Q: The target is a PaaI family thioesterase from Eubacteriales: MDYNELAKQRNEQNHFARYIGIVTTKIEKGYAEAVLTVKPEHMNAMNIVHGGCIYTLADVATGSAAASLCSQAVTTSGEYHYLYSAKNTKQLKAYSKCIKNGKNVLLFDVEIKSDDDNIIGKGTFTCYRLQ

The starting nanobody, numbered sequentially like the target, is: QVKLQQSGGGLVQPGGSLRLSCAASESVRPVSLMGWYRQAPGNQRELVATINSGGIRRYADSVKGRFTISRDNAKNTVYLQMNNLEPGDTAVYYCNLVQLVRIFEKEEYWGQGTQVTVSS

Modelled complex:
């Protein structure tokens, strides 16, 4: 599988990511990057990027990394730690890497950075592979 | 439980086309992977193509550009359109379904096999 073609297919088929404004920008074996273009609609009541939106970015990047390792998987659990608020940033970028490529279970570390290259949070996701 | 009924196949000249079909006896689960494998005499079974529940397709390098996989979820059916067939495509083709039935529980099913013969 050409990883550029895989990213294209994922960006076309992930309806919720497209609705939010999240794009997978890079896929390598066991690794992916995704970008959220920040919009006013993404703000929470404190006028910083909503934690649910950030979580979605982490989940999308992880799904893209998982797709590099298997043809079908589902996220079975995910956790994310919000370390810094996301304000005054035009983009958020997620970096997801596989830390365990098991026979049935995949484990990923993800981190998210703002425009100023500061890490604003980190998480861990588990996926169950069908193949 | 789930039965995969294959149809299509047969004898065709080089450069010809065939379409394989595989229908599941029950509704395919929403999280699922359908695909085609083939096995020539004396060889291991090899992947030909897969299509996941989101519609992402993958192909073996040897068939890329000549074969097209598709699925019709309403009919619980997967198809393999095989164009510009070569003698090296001669094999028994097997339909495969893997589906999630519960968290951490998957089922795998295989069709009965269908012979494809490409001869001059």
């Amino acid at each position: 599988m050409d990883y550029n073609e895989l990213a294209k297919q994922r960006n076309e088929q992930n309806h919720f990511a497209r609705y939010i404004g999240i794009v997978t920008t890079k896929i390598e074996k066991g690794y992916a990057e995704a970008v959220l273009t920040v919009k006013p609609e993404h703000m929470n009541a404190m006028n910083i990027v909503h934690g649910g939106c950030i979580y979605t970015l982490a989940d999308v990047a992880t799904g893209s990394a998982a797709a590099s390792l298997c043809s079908q998987a589902v996220t079975t659990s995910g956790e994310y730690h919000y370390l810094y608020s996301a304000k005054n940033t035009k983009q958020l970028k997620a970096y997801s890497k596989c830390i365990k490529n098991g026979k049935n279970v995949l484990l990923f570390d993800v981190e998210i950075k703002s425009d100023d290259d500061n890490i604003i949070g980190k998480g861990t996701f588990t996926c169950y592979r069908l193949q | 439980q789930v039965k995969l009924q294959q149809s299509g196949g047969g004898l065709v000249q080089p450069g010809g086309s065939l379409r394989l079909s595989c229908a599941a006896s029950e509704s395919v689960r929403p999280v699922s992977l359908m695909g085609w494998y083939r096995q020539a005499p004396g060889n291991q079974r090899e992947l030909v193509a897969t299509i996941n529940s989101g519609g992402i397709r993958r192909y073996a390098d040897s068939v890329k550009g000549r074969f097209t996989i598709s699925r019709d979820n309403a009919k619980n059916t997967v198809y393999l359109q095989m164009n510009n067939l070569e003698p090296g495509d001669t094999a028994v083709y097997y339909c495969n379904l893997v589906q999630l039935v519960r968290i951490f529980e998957k089922e795998e099913y295989w069709g009965q096999g269908t012979q494809v013969t490409v001869s001059s």

A: All structures and binding outcomes here are computed, not measured.

Q: What does N52L in CDR2 do?

A: The modelled interface deteriorates sharply. Binder Asn52 rests against target Gln72 and hydrogen-bonds to the backbone of target Ser71. Leucine's side chain cannot make that bond, which may be why no reliable pose emerges. The starting design remains the running best.

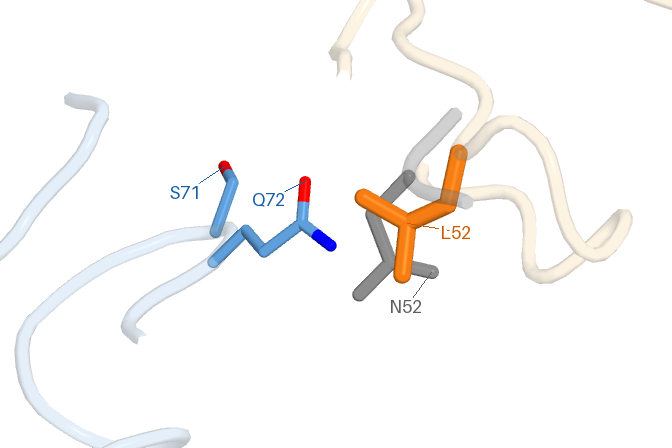
N52L beside target Ser71 and Gln72, with the old side chain gray, the new one orange and target residues blue. These views use one predicted model apiece and draw its polar contacts as dashes; the description keeps to bonds found in a majority of the models.

Q: How about S32F/R57F/I103Y, one mutation in each CDR?

A: This is a better predicted binder and becomes the running best. Binder Tyr103 keeps isoleucine's contact with target Thr76 and also reaches Val74. Binder Phe57 retains the backbone hydrogen bond to target Gln9 and now lies against that residue. A backbone bond to target Gln72 appears at binder Phe32 and disappears at Ser53. The rings at 57 and 103 plausibly cover more surface, but no mutation can be credited alone.

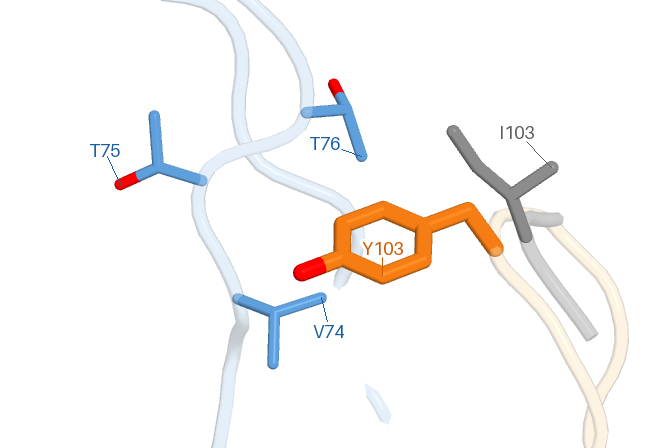
I103Y beside target Val74, Thr75 and Thr76.

Q: With those carried forward, what does V98A in CDR3 do?

A: Predicted binding is about the same, so the running best stands. Binder residue 98 trades contact with target Leu130 for Gln131, to which binder Asn96 and Glu108 gain hydrogen bonds. These gains may offset the lost hydrophobic contact.

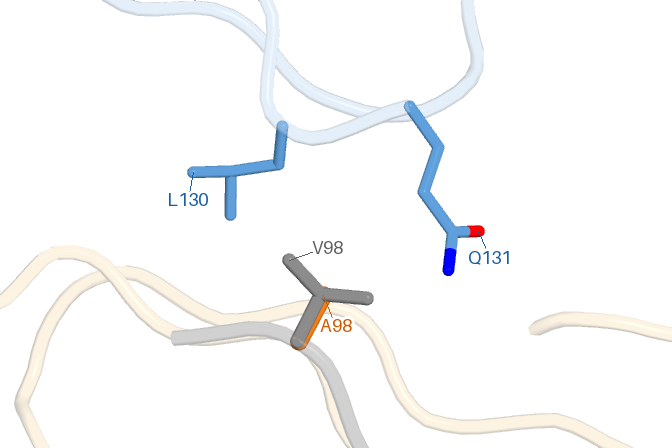
V98A beside target Leu130 and Gln131.

Q: And F32I/G55H/F57G, across CDR1 and CDR2?

A: It is predicted to bind far more weakly, with no dependable placement. In the running best, binder Phe32 bonds to target Gln72 through its backbone, while Phe57 leans on target Gln9 and Gly55 only grazes it. Removing the ring at 57 or adding bulk at 55 could hurt, but the cause is unresolved.

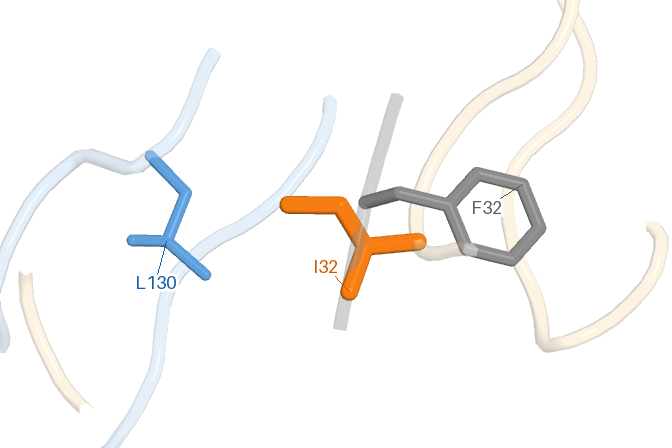
F32I beside target Leu130.

Q: What comes of S53D/Y103P/F104L, in CDR2 and CDR3?

A: A much poorer predicted binder. Binder Asp53 preserves the hydrogen bond to target Gln72, but Pro103 gives up target Val74 and Thr76, and Leu104 holds target Tyr128 while losing Thr76. Binder Leu100 also leaves target Val74 and Leu130. Smaller side chains and proline's restricted backbone probably loosen CDR3's fit.

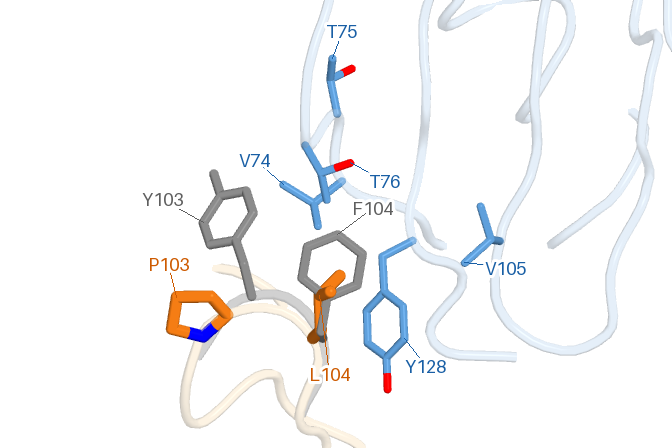
F104L and Y103P beside target Val74, Thr76 and Tyr128.

Q: What about F32S/Y103W/K106M, in CDR1 and CDR3?

A: The modelled interface deteriorates greatly. Binder Lys106 hydrogen-bonds to target Asn104 and the backbones of Arg129 and Leu130, whereas methionine, lacking the amino group, merely touches Leu130. Binder residues 32 and 53 lose their bonds to target Gln72, and binder Phe104 loses its bond to target Tyr128. Binder Trp103 adds a bond to the target's Thr75 backbone, apparently too little to compensate.

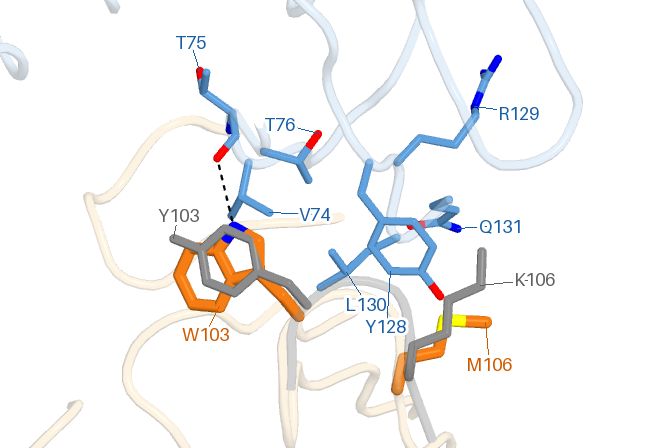
K106M and Y103W beside target Thr75, Tyr128, Arg129 and Leu130.

Q: How does F32L/S53T/I56Y fare, in CDR1 and CDR2?

A: Predicted binding is much weaker. Binder Ile56 normally sits against Gln9 and Arg10 on a target helix, and binder Phe32 and Ser53 bond to target Gln72. Tyrosine may be too bulky beside that helix, but there is no trustworthy pose to check.

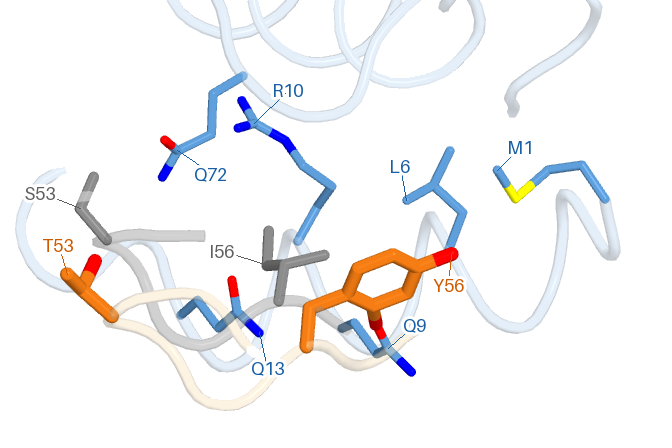
I56Y and S53T beside target Gln9, Arg10, Gln13 and Gln72.

Q: What does K106Y in CDR3 do on its own?

A: It makes a far poorer predicted binder, whose position on the target is uncertain. Lysine lays its flexible stem along target Tyr128 and Leu130 while bonding to Asn104 and the nearby backbone. A rigid, uncharged ring probably cannot do both jobs.

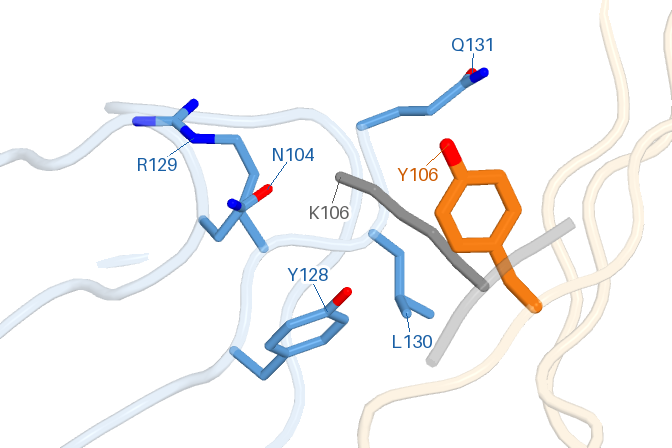
K106Y beside target Asn104, Tyr128, Arg129 and Leu130.

Q: And L33V in CDR1?

A: The modelled interface is about as good as before, and the mutation is not kept. Valine still meets target Ser71, Gln72 and Gln131, suggesting that a shorter hydrophobic side chain suffices. Binder Thr50 and Asn96 gain hydrogen bonds to target Ser71 and Gln131 respectively, while binder Phe32 loses its bond to Gln72.

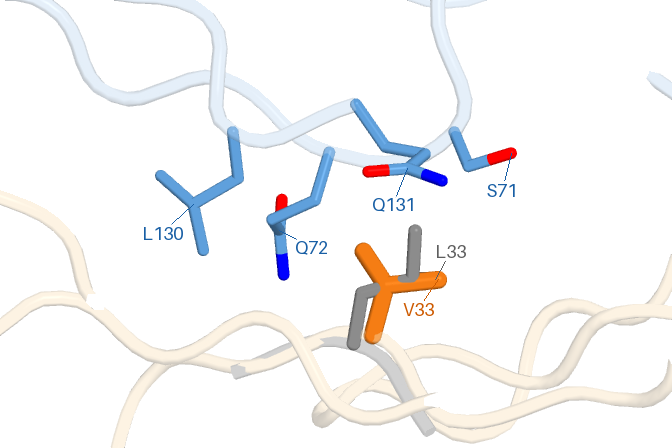
L33V beside target Ser71, Gln72 and Gln131.

Q: What happens with V98H in CDR3?

A: The design is predicted to bind more tightly and becomes the running best. Histidine keeps valine's contact with target Leu130 and adds a hydrogen bond to Gln131, although binder Lys106 loses its bond to the Leu130 backbone. A ring with polar nitrogens seems to suit these neighbouring hydrophobic and polar residues, where valine and alanine offer only packing.

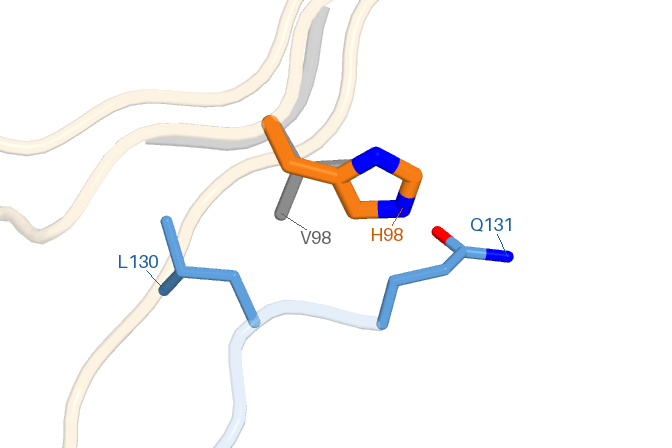
V98H beside target Leu130 and Gln131.

Q: From there, what about F57R/H98V/Y103I, restoring those starting residues?

A: The modelled interface deteriorates. Packing against target Gln9, the hydrogen bond to Gln131 and contact with Val74 all go, though binder Lys106 regains its bond to target Leu130. Losing His98 likely contributes, given the previous trial; the shares of the other mutations are unknown.

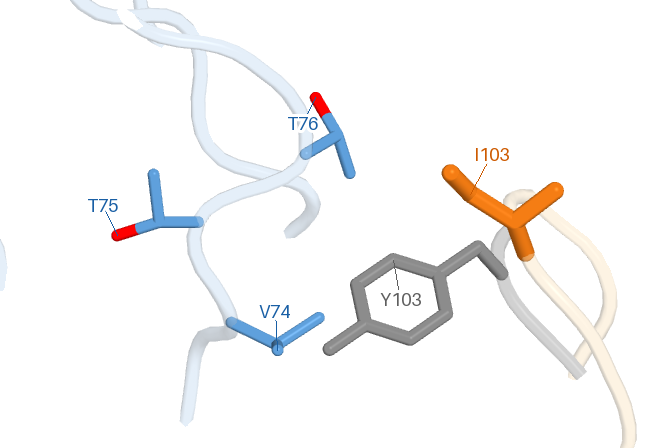
Y103I beside target Val74, Thr75 and Thr76.

Q: And R58K/H98V/Y103I, in CDR2 and CDR3?

A: It is predicted to bind more weakly. The reversions again cost the bond to target Gln131 and contact with Val74. Binder Lys58 still touches target Met1 and bonds to the Ala67 backbone, but lacks arginine's contact with Ser71 and bond to the Cys70 backbone. Arginine's broad tip may span this site better, though its effect is not isolated.

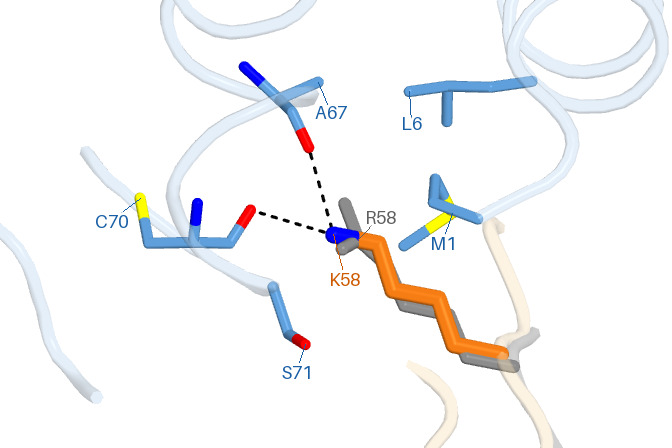
R58K beside target Met1, Ala67, Cys70 and Ser71.

Q: How does G54D/L100S/F104Y turn out, in the same loops?

A: It is a much poorer predicted binder, and it sits differently. Binder Ser100 has no lasting contact, whereas leucine meets target Val74, Tyr128 and Leu130. Binder Asp54 now bonds to target Gln91, and binder Tyr104 moves to target Tyr95, Glu111 and Lys113. Losing leucine's hydrophobic bulk may unseat CDR3.

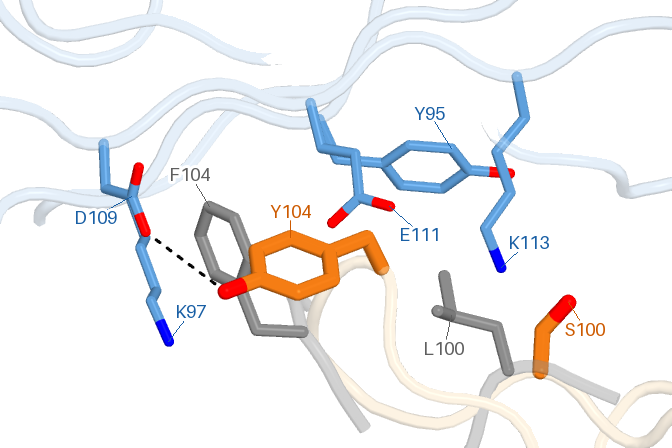
F104Y and L100S near target Tyr95, Glu111 and Lys113, with the old binder laid onto the new pose.

Q: What follows from N52T/H98V/L100R, also in CDR2 and CDR3?

A: Far weaker predicted binding, without a credible pose. The mutations replace the side chains that bond to target Ser71 and Gln131, and put a charge where binder Leu100 meets a largely hydrophobic patch. Any of these could contribute.

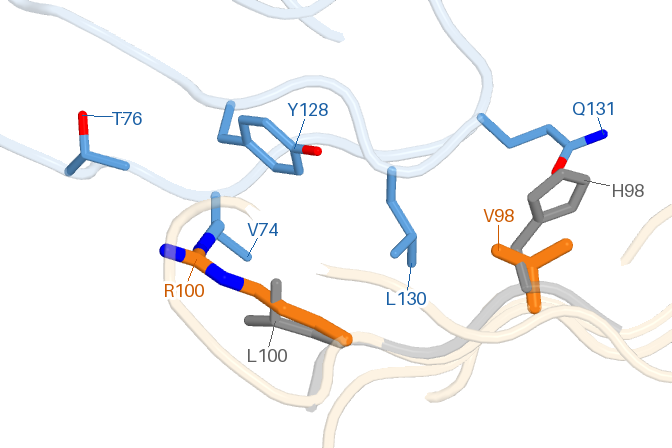
L100R and H98V beside target Val74, Tyr128, Leu130 and Gln131.

Q: What about F32L/R58V/H98S, spanning all three CDRs?

A: The modelled interface deteriorates severely, and the binder cannot be placed reliably. Valine cannot reproduce binder Arg58's bonds to the target backbone, and serine may be too short to replace His98 at target Leu130 and Gln131. Their separate effects remain unclear.

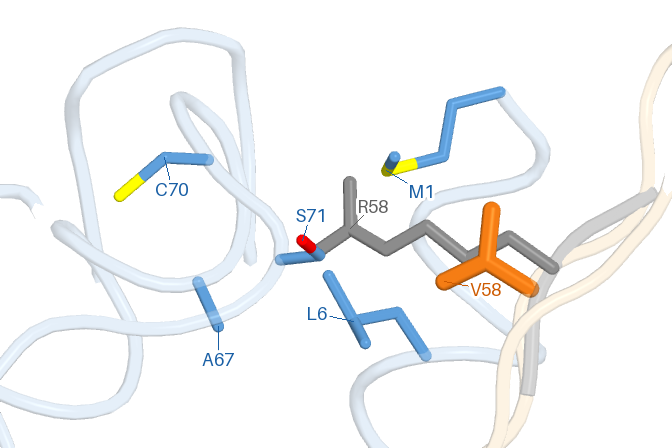
R58V beside target Met1, Ala67, Cys70 and Ser71.

Q: And L33K/R58H/E105N, again one per CDR?

A: This design is predicted to bind much more weakly. Binder Lys33 hydrogen-bonds to target Gln131, but His58 makes no persistent contact, and binder residue 105 only brushes target Tyr128 either way. Binder Phe32 also loses its bond to target Gln72, and Leu100 its contact with target Leu130. Losing Arg58 is a plausible cause, though not isolated.

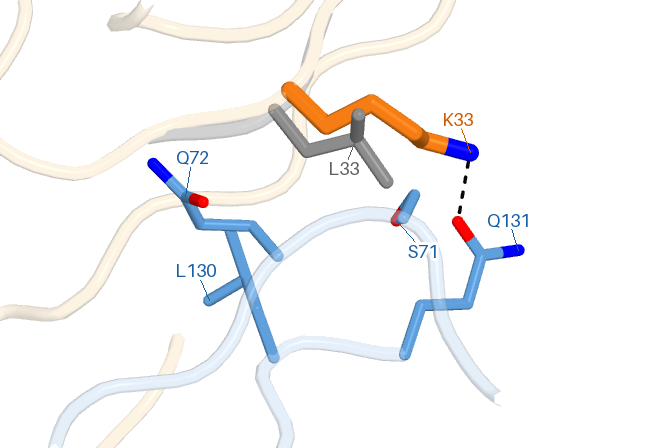
L33K beside target Ser71, Gln72 and Gln131.

Q: Which design is best overall?

A: The one carrying S32F/R57F/V98H/I103Y, a better predicted binder than the start, with an interface modelled at moderate confidence: QVKLQQSGGGLVQPGGSLRLSCAASESVRPVFLMGWYRQAPGNQRELVATINSGGIFRYADSVKGRFTISRDNAKNTVYLQMNNLEPGDTAVYYCNLHQLVRYFEKEEYWGQGTQVTVSS

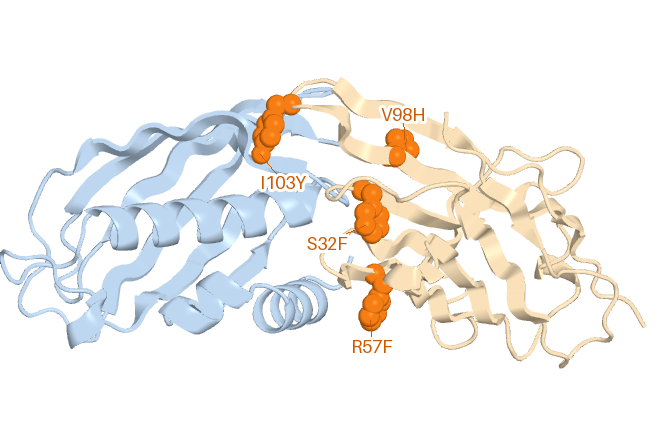
The final complex, with the target pale blue, the binder pale orange and side chains that differ from the start as orange spheres.

Q: What does this target want from a binder?

A: In CDR3, the predictions favor hydrophobic Leu100 and aromatic Tyr103 and Phe104 over the target surface formed by Val74, Thr76, Tyr128 and Leu130. Beside them, they favor side chains that both pack and hydrogen-bond: binder His98 at target Leu130 and Gln131, and binder Lys106 at target Asn104, Tyr128 and Arg129.

In CDR2, they favor small polar Asn52 and Ser53 at target Ser71 and Gln72, hydrophobic Ile56 and Phe57 around target Gln9, and Arg58 reaching the target backbone at Ala67 and Cys70. In CDR1, Val31 and the Phe32 backbone meet target Gln72, and position 33 accepts leucine or valine.

Single mutations give the clearest support for binder Asn52, His98 and Lys106, and argue against leucine at 52 and tyrosine at 106. Less directly, the combined mutations warn against replacing Arg58, making position 100 polar or charged, or removing the rings at 103 and 104.